Client: My target is phosphopantetheine adenylyltransferase from Euryarchaeota. The site spans several strands and neighboring helices and loops.

Target sequence: MKVIASGTFDRLHEGHKHFLMSAFNLGHVYIGLTSDTMIKNKEYSDSIQNYEDRKDKLIQYLSSENKNIGDDYQIIKIDDRLGFAVESMDADAIVVTSDNIMAAEEINDARAEYGLYPLNIIKVELILKDNKKISSTDLRREEKD

Starting 63-residue minibinder: MRRIYESVEEAREAMVEAARGRISEEKYAIYVDAVARGRGGFIPPELDEETARLIREAIARMQ

Backbone model:
């Protein structure tokens, strides 16, 4: 299966790692990595690592898990979510969490407008820390404290 | 028309089911074993190209 897994992946934590490894259990992964332009509206956006730093750290982590770029996955820069959805024509599915399933539905609406088959939506359970979801926003906030 | 899978395991089970009856029982058993070993995201190299094509086609049509 060819699977989309998208995110900012700023300051990789156990939630990101679980999400990515779950996608790799399904097959070849198209990793959609958000551009710096797309993240400017996120909470604490000034503390978000730039795209090249996020990409380099992502590649380094995946290499430590024996995942090779070009073989096991590709990285696709996301400047426009809807343009990305159309350009990923040969993907079979998208992995989501409960927090971003609505974004996957928007992608499928855009694909339908272009006559593309919809993606299967595959939910990945979030890793809980003390019965609380882990998020990159929380980690960025904690770093500034 | 769109299938939402509640887990990776549910999606892997659907991949196996989508291939049922599309290929010979012998080749299907090889595919099911690969999925059970956590290799279900990749078509087993033991399968011929025609079988691999039929599995990929079945996966592309999952609902």
């Amino acid at each position: 299966m060819k699977v989309i897994a998208s995110g900012t992946f700023d300051r990789l934590h156990e939630g990101h790692k679980h999400f990515l490894m779950s996608a790799f259990n399904l097959g070849h992964v198209y990793i959609g990595l958000t551009s710096d332009t797309m993240i400017k509206n996120k909470e604490y956006s000034d503390s978000i690592q730039n795209y090249e730093d996020r990409k380099d750290k992502l590649i380094q982590y995946l290499s430590s898990e024996n995942k090779n770029i070009g073989d096991d996955y590709q990285i696709i820069k996301i400047d426009d979510r809807l343009g990305f959805a159309v350009e990923s024509m040969d993907a079979d599915a998208i992995v989501v969490t409960s927090d971003n399933i609505m974004a996957a539905e928007e992608i499928n609406d855009a694909r339908a407008e272009y006559g593309l088959y919809p993606l299967n939506i595959i939910k990945v359970e979030l890793i809980l820390k003390d019965n609380k979801k882990i998020s990159s926003t929380d980690l960025r906030r904690e770093e500034k404290d | 028309m769109r299938r939402i899978y509640e887990s990776v395991e549910e999606a892997r089970e659907a991949m196996v089911e989508a291939a049922r009856g599309r290929i010979s029982e012998e080749k299907y058993a090889i595919y099911v074993d690969a999925v059970a070993r956590g290799r279900g995201g990749f078509i087993p190299p033991e399968l011929d190209e025609e079988t691999a094509r039929l599995i990929r086609e079945a996966i592309a049509r999952m609902q």

Consultant: All structures and binding outcomes here are computed, not measured. In the start, our first working design, the binder's R3 and Y5 pair backbones with target I121 and K123, while its M15, I59 and M62 surround target M1.

Client: Binder G41 shares a backbone hydrogen bond with target M1, which M62 also touches. Tell me whether G41H with M62Q affects binding.

Consultant: It seems to: predicted binding weakens, with no reliable pose. Histidine may crowd the loop, or glutamine may pack poorly.

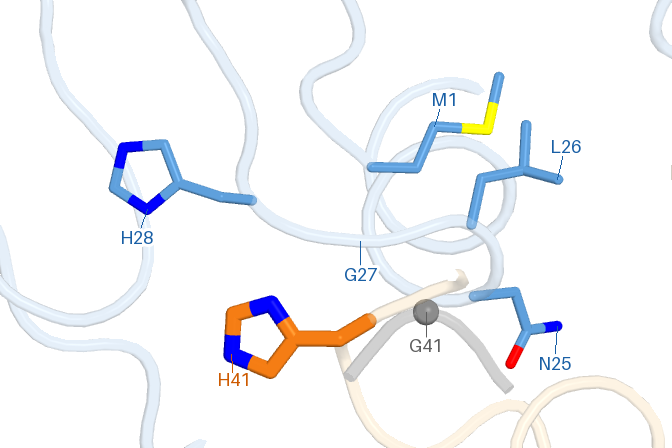
G41H near target M1 and N25 to H28, with the old side chain gray, the new orange and target residues blue. Here and below, any dashes link polar atoms that lie close in one sampled model; a bond that most other predictions lack is treated as absent in the text.

Client: I can only fund improvements. R2 touches target P118, and E6 forms a salt bridge with target K123. Does R2M with E6S qualify?

Consultant: It doesn't; predicted binding goes down, and the pose is uncertain. Losing the charge pair is a plausible cause.

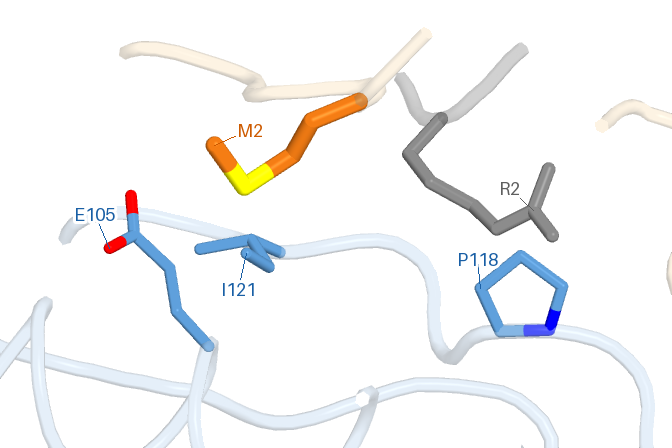
R2M near target E105, P118 and I121.

Client: Y5 lies against target N120 and I122, and M62 against target M1. Would Y5N with M62Q hold more firmly?

Consultant: No, less firmly in the model, with no dependable placement. Both amides probably sacrifice hydrophobic packing.

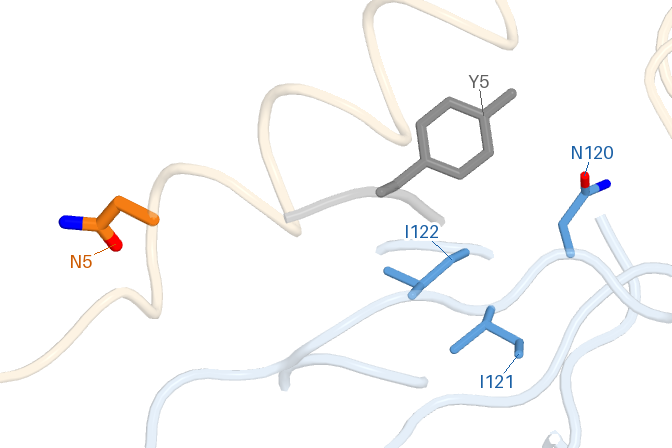
Y5N overlaid on the earlier pose, near target N120, I121 and I122.

Client: I59 contacts target M1 and D92, and A60 grazes that aspartate. What do I59Y and A60R do to affinity?

Consultant: Nothing meaningful; predicted affinity holds steady. Y59 keeps those contacts and adds a backbone hydrogen bond with target N120. Binder R60 and R56 each pair with target D92 and bond to target D90's backbone. These additions don't explain the flat result.

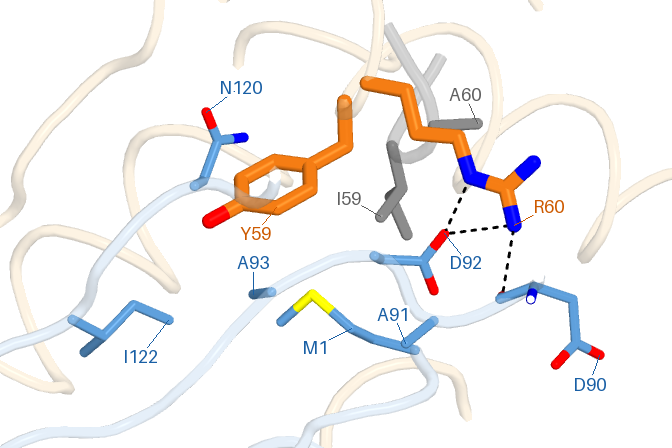
I59Y and A60R near target M1, D90, D92 and N120.

Client: R12 brushes target N25 and L26, while M62 rests on target M1. Do R12V and M62R affect binding?

Consultant: They don't appear to in the prediction. V12 grazes target L26 and R62 has no lasting contact. A new salt bridge from binder R56 to target D92 may compensate.

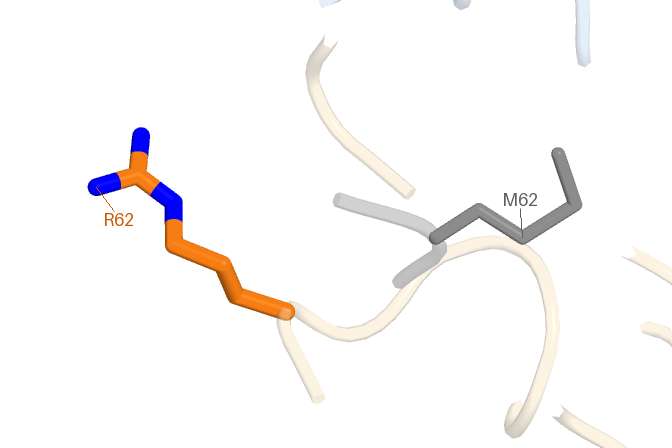
M62R, with the old binder overlaid on the new pose.

Client: R12 skims target N25 and L26, A60 skims target D92, and R37 has no stable contact. Do R12V, R37K and A60E earn my budget?

Consultant: They don't; predicted binding is flat. V12 and K37 behave like their predecessors. E60 brings like charge near target D92, perhaps offset by a new backbone bond between binder R3 and target N120.

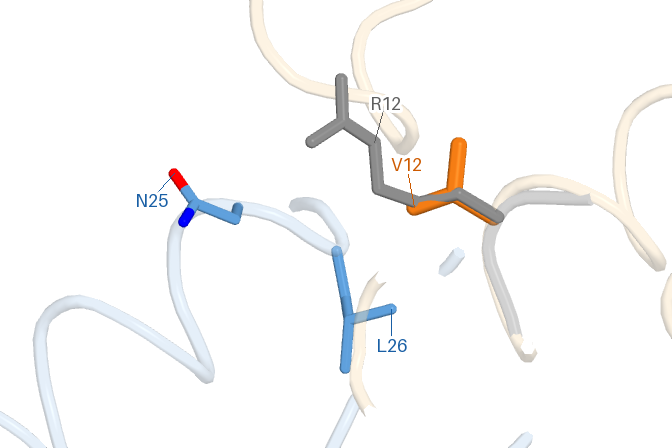
R12V near target N25 and L26.

Client: V8 sits against target S22 and L26, and G41 bonds to target M1. Would V8I with G41P grip more firmly?

Consultant: No, the modelled grip is about the same. I8 keeps valine's partners. Proline, lacking an amide hydrogen, loses the bond and brushes target N25, L26 and G27, so that bond seems dispensable here.

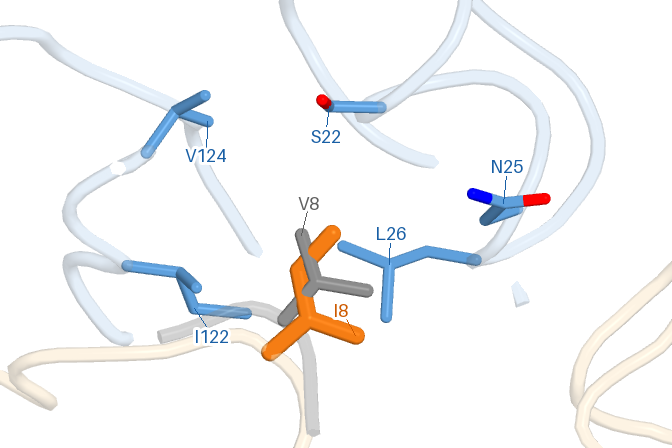
V8I near target S22, N25 and L26.

Client: I4 touches target I101, I121 and K123, A11 meets target I122, and F42 grazes target G27. What do I4V, A11L and F42A do to affinity?

Consultant: They lower predicted affinity, leaving no trustworthy pose. Valine may underfill its hydrophobic patch, or leucine may overfill alanine's space.

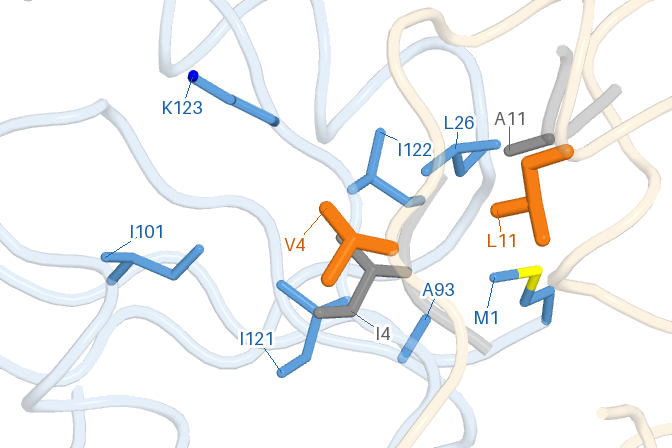
I4V and A11L near target I101, I121, I122 and K123.

Client: I4 covers that same patch, and E6 pairs with target K123. Tell me whether I4Y with E6K affects binding.

Consultant: It seems to: computed binding weakens, and no clear pose emerges. The two lysines may repel, though tyrosine could also contribute.

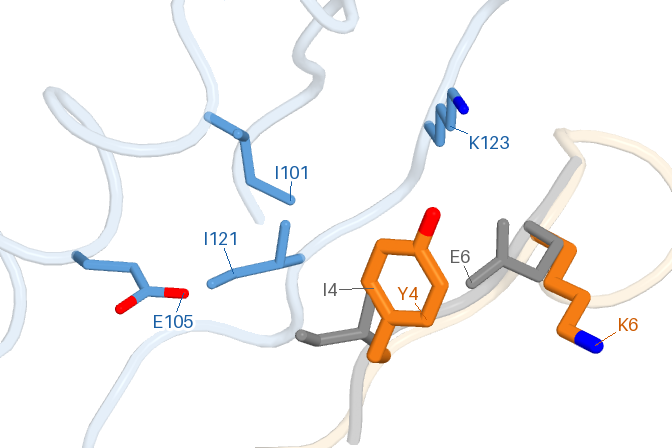
I4Y and E6K near target I101, E105, I121 and K123.

Client: F42 only skims target G27, and I59 contacts target M1 and D92. Does F42Q with I59Y qualify for funding?

Consultant: It qualifies; predicted binding rises sharply, making this the working design. Q42 settles against target G27 and H28 and hydrogen-bonds to target D72. Y59 retains its packing and adds a backbone bond with target N120. Binder R12 and G40 gain bonds to the backbones of target N25 and G27, respectively. Glutamine plausibly suits this polar edge better than phenylalanine, but neither edit is tested alone.

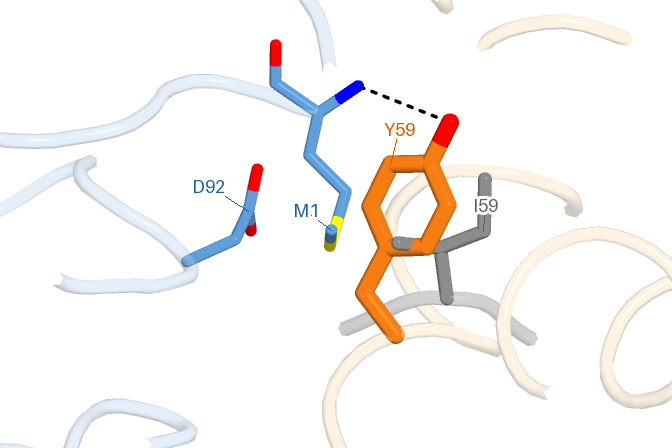
I59Y near target M1 and D92.

Client: R3 touches target P118, Y5 touches target N120 and I122, and both pair with the strand. G41 bonds to target M1. Would R3I, Y5L and G41Q hold more firmly?

Consultant: No, far less firmly by prediction, without a settled pose. Losing the ring or crowding the glycine loop could be responsible.

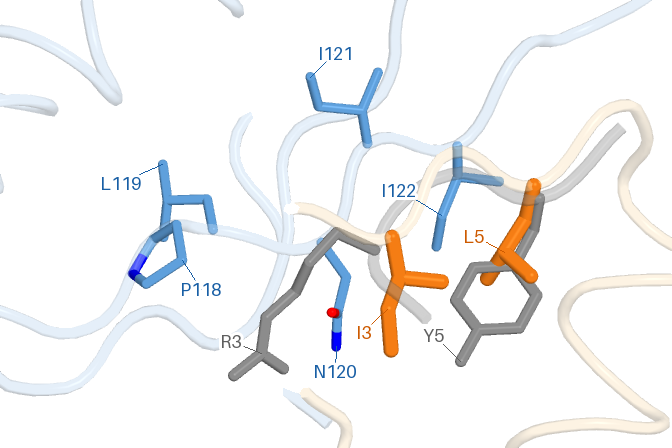
Y5L and R3I near target P118 to I122.

Client: S7 brushes target I122 and K123, and G41 bonds to target M1. What do S7D and G41V do to affinity?

Consultant: They lower expected affinity greatly. The pose is unresolved, but branched valine may distort the loop, even though proline is tolerated in the starting design.

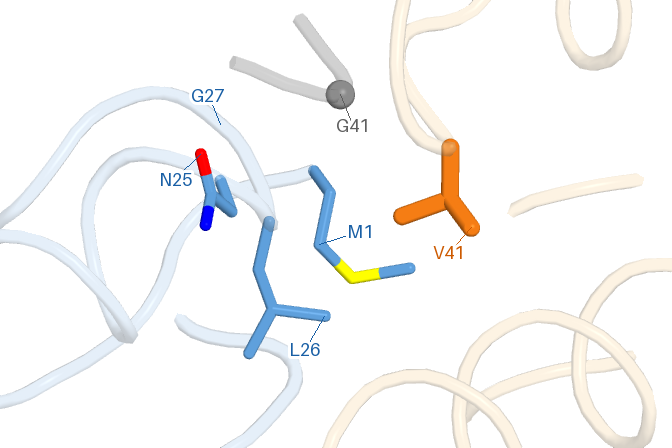
G41V near target M1, N25, L26 and G27.

Client: E6 pairs with target K123, which S7 grazes. Do E6D and S7R affect binding?

Consultant: They seem to: predicted binding weakens severely, with no reliable placement. Aspartate may fall short of the lysine, and arginine may repel it.

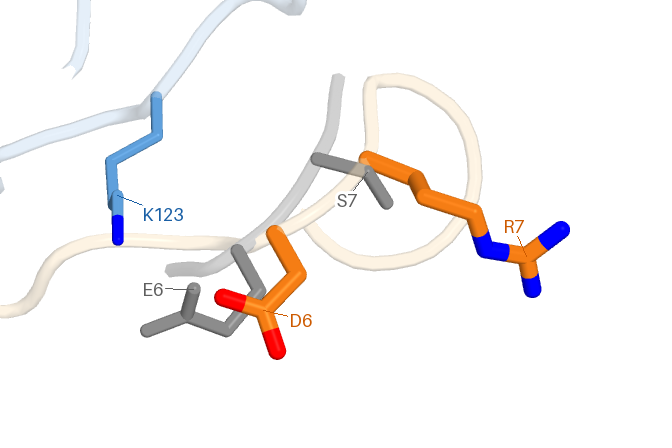
S7R and E6D overlaid on the earlier pose, near target K123.

Client: I4 now rests on target I121, and Y5 on target N120 and I122. Does I4R with Y5D merit my budget?

Consultant: It doesn't; computed binding drops steeply, and the pose is uncertain. Charges probably suit these target isoleucines poorly.

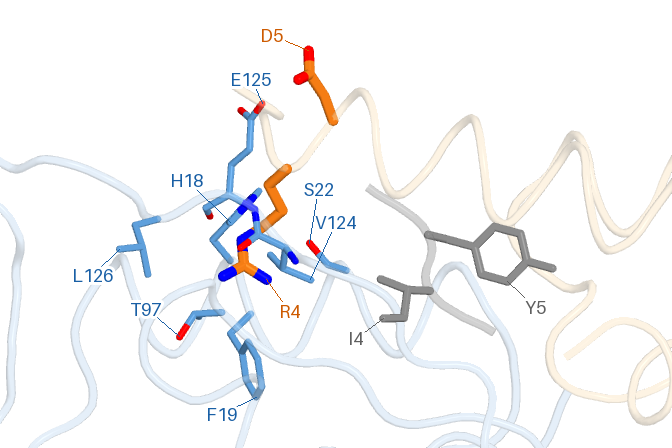
I4R and Y5D overlaid on the earlier pose, with target H18, F19, S22 and V124.

Client: R12 touches target N25 and bonds to its backbone, while A60 has no lasting contact. Would R12K with A60R hold more firmly?

Consultant: Yes, more firmly in the model, and both join the working design. K12 hydrogen-bonds to target N25, and R60 lies against target Y117, as arginine often does with aromatic rings. Binder V8 gains contact with target N25 and binder G41 bonds to target L26, although the binder's R3 and G40 lose their backbone bonds to target I121 and G27. The gain may reflect this overall resettling.

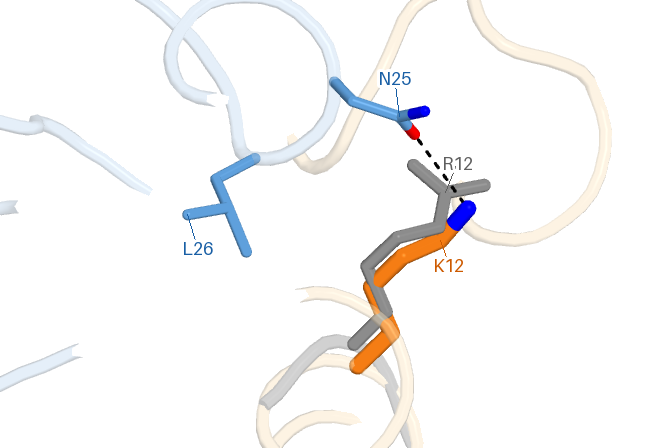
R12K near target N25 and L26.

Client: I4 contacts target I121 and K123, Y5 contacts target N120 and I122, and A19 has no stable partner. What do I4F, Y5F and A19I do to affinity?

Consultant: They raise predicted affinity, and all enter the working design. F4 additionally reaches target I101, while F5 preserves the packing and backbone bonds, suggesting the hydroxyl is unnecessary. I19 stays off the interface, and binder Q42 loses its packing against target G27 and H28. Fuller hydrophobic coverage may explain the gain, though no edit is isolated.

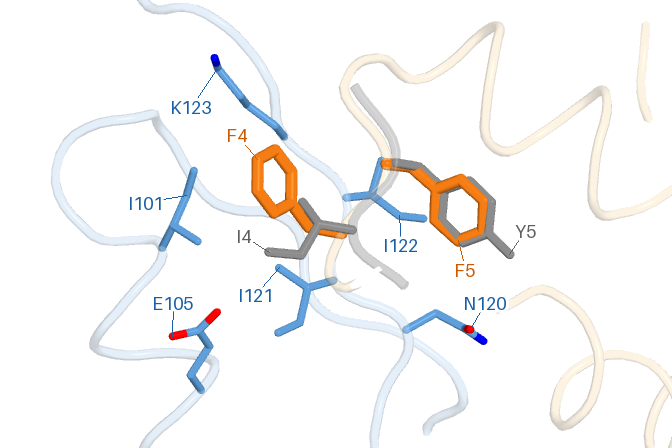
Y5F and I4F near target I101 and N120 to K123.

Client: F5 lines the target strand, V8 meets target N25 and L26, and M15 touches target M1. Tell me whether F5R, V8F and M15L affect binding.

Consultant: They seem to: modelled binding weakens greatly, leaving no dependable pose. Arginine may replace the ring poorly, and phenylalanine may be too bulky where valine and isoleucine fit.

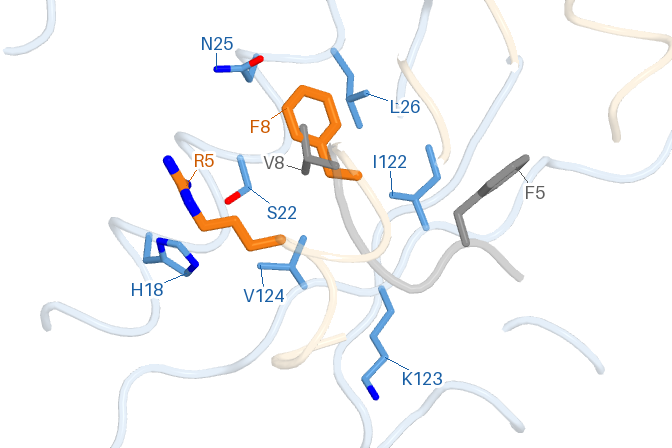
V8F and F5R overlaid on the earlier pose, near target S22, N25, L26 and I122.

Client: S7 skims target I122 and K123, A11 sits against that isoleucine, and Q42 now bonds to target D71's backbone. Do S7K, A11I and Q42V qualify?

Consultant: They don't; predicted binding falls sharply, with no clear pose. Valine's side chain cannot hydrogen-bond, isoleucine may crowd the interface, and lysine may repel target K123.

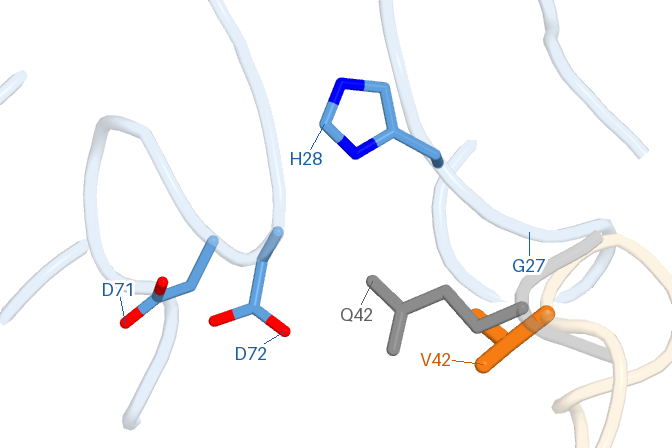
Q42V overlaid on the earlier pose, near target G27, H28, D71 and D72.

Client: Which design comes out best overall?

Consultant: The one carrying I4F, Y5F, R12K, A19I, F42Q, I59Y and A60R. It is predicted to bind far better than the start, with a confidently modelled interface.

Final sequence: MRRFFESVEEAKEAMVEAIRGRISEEKYAIYVDAVARGRGGQIPPELDEETARLIREAYRRMQ

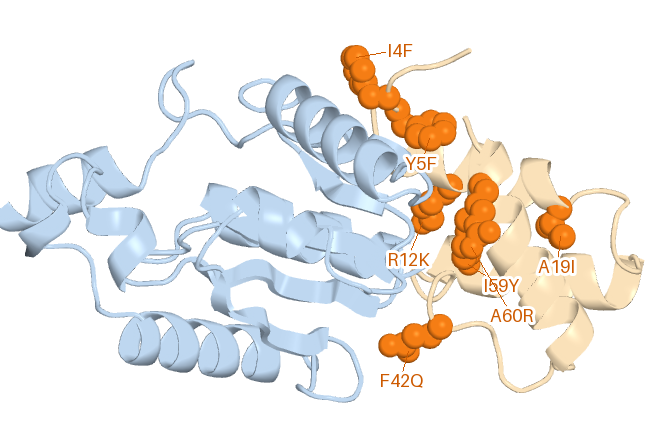
The final complex, target pale blue and binder pale orange, with side chains that differ from the start as orange spheres.

Client: What does this target want from a binder?

Consultant: The predictions favor aromatic residues at binder positions 4 and 5, covering target I101 and N120 to K123 with backbone pairing intact, and glutamate at 6 for target K123. They favor compact hydrophobic residues at 8 and 11, against target L26 and I122, and the binder's M15, Y59 and M62 around target M1. Binder G40 and G41 supply backbone bonds, while its K12, Q42 and R60 reach target N25, D71 and Y117, respectively.

They disfavor losing the ring at 5, charge at 4 or 7, replacing glutamate at 6, bulk at 11, and histidine, glutamine or valine at 41. Because the edits come in groups, each of these preferences remains an inference.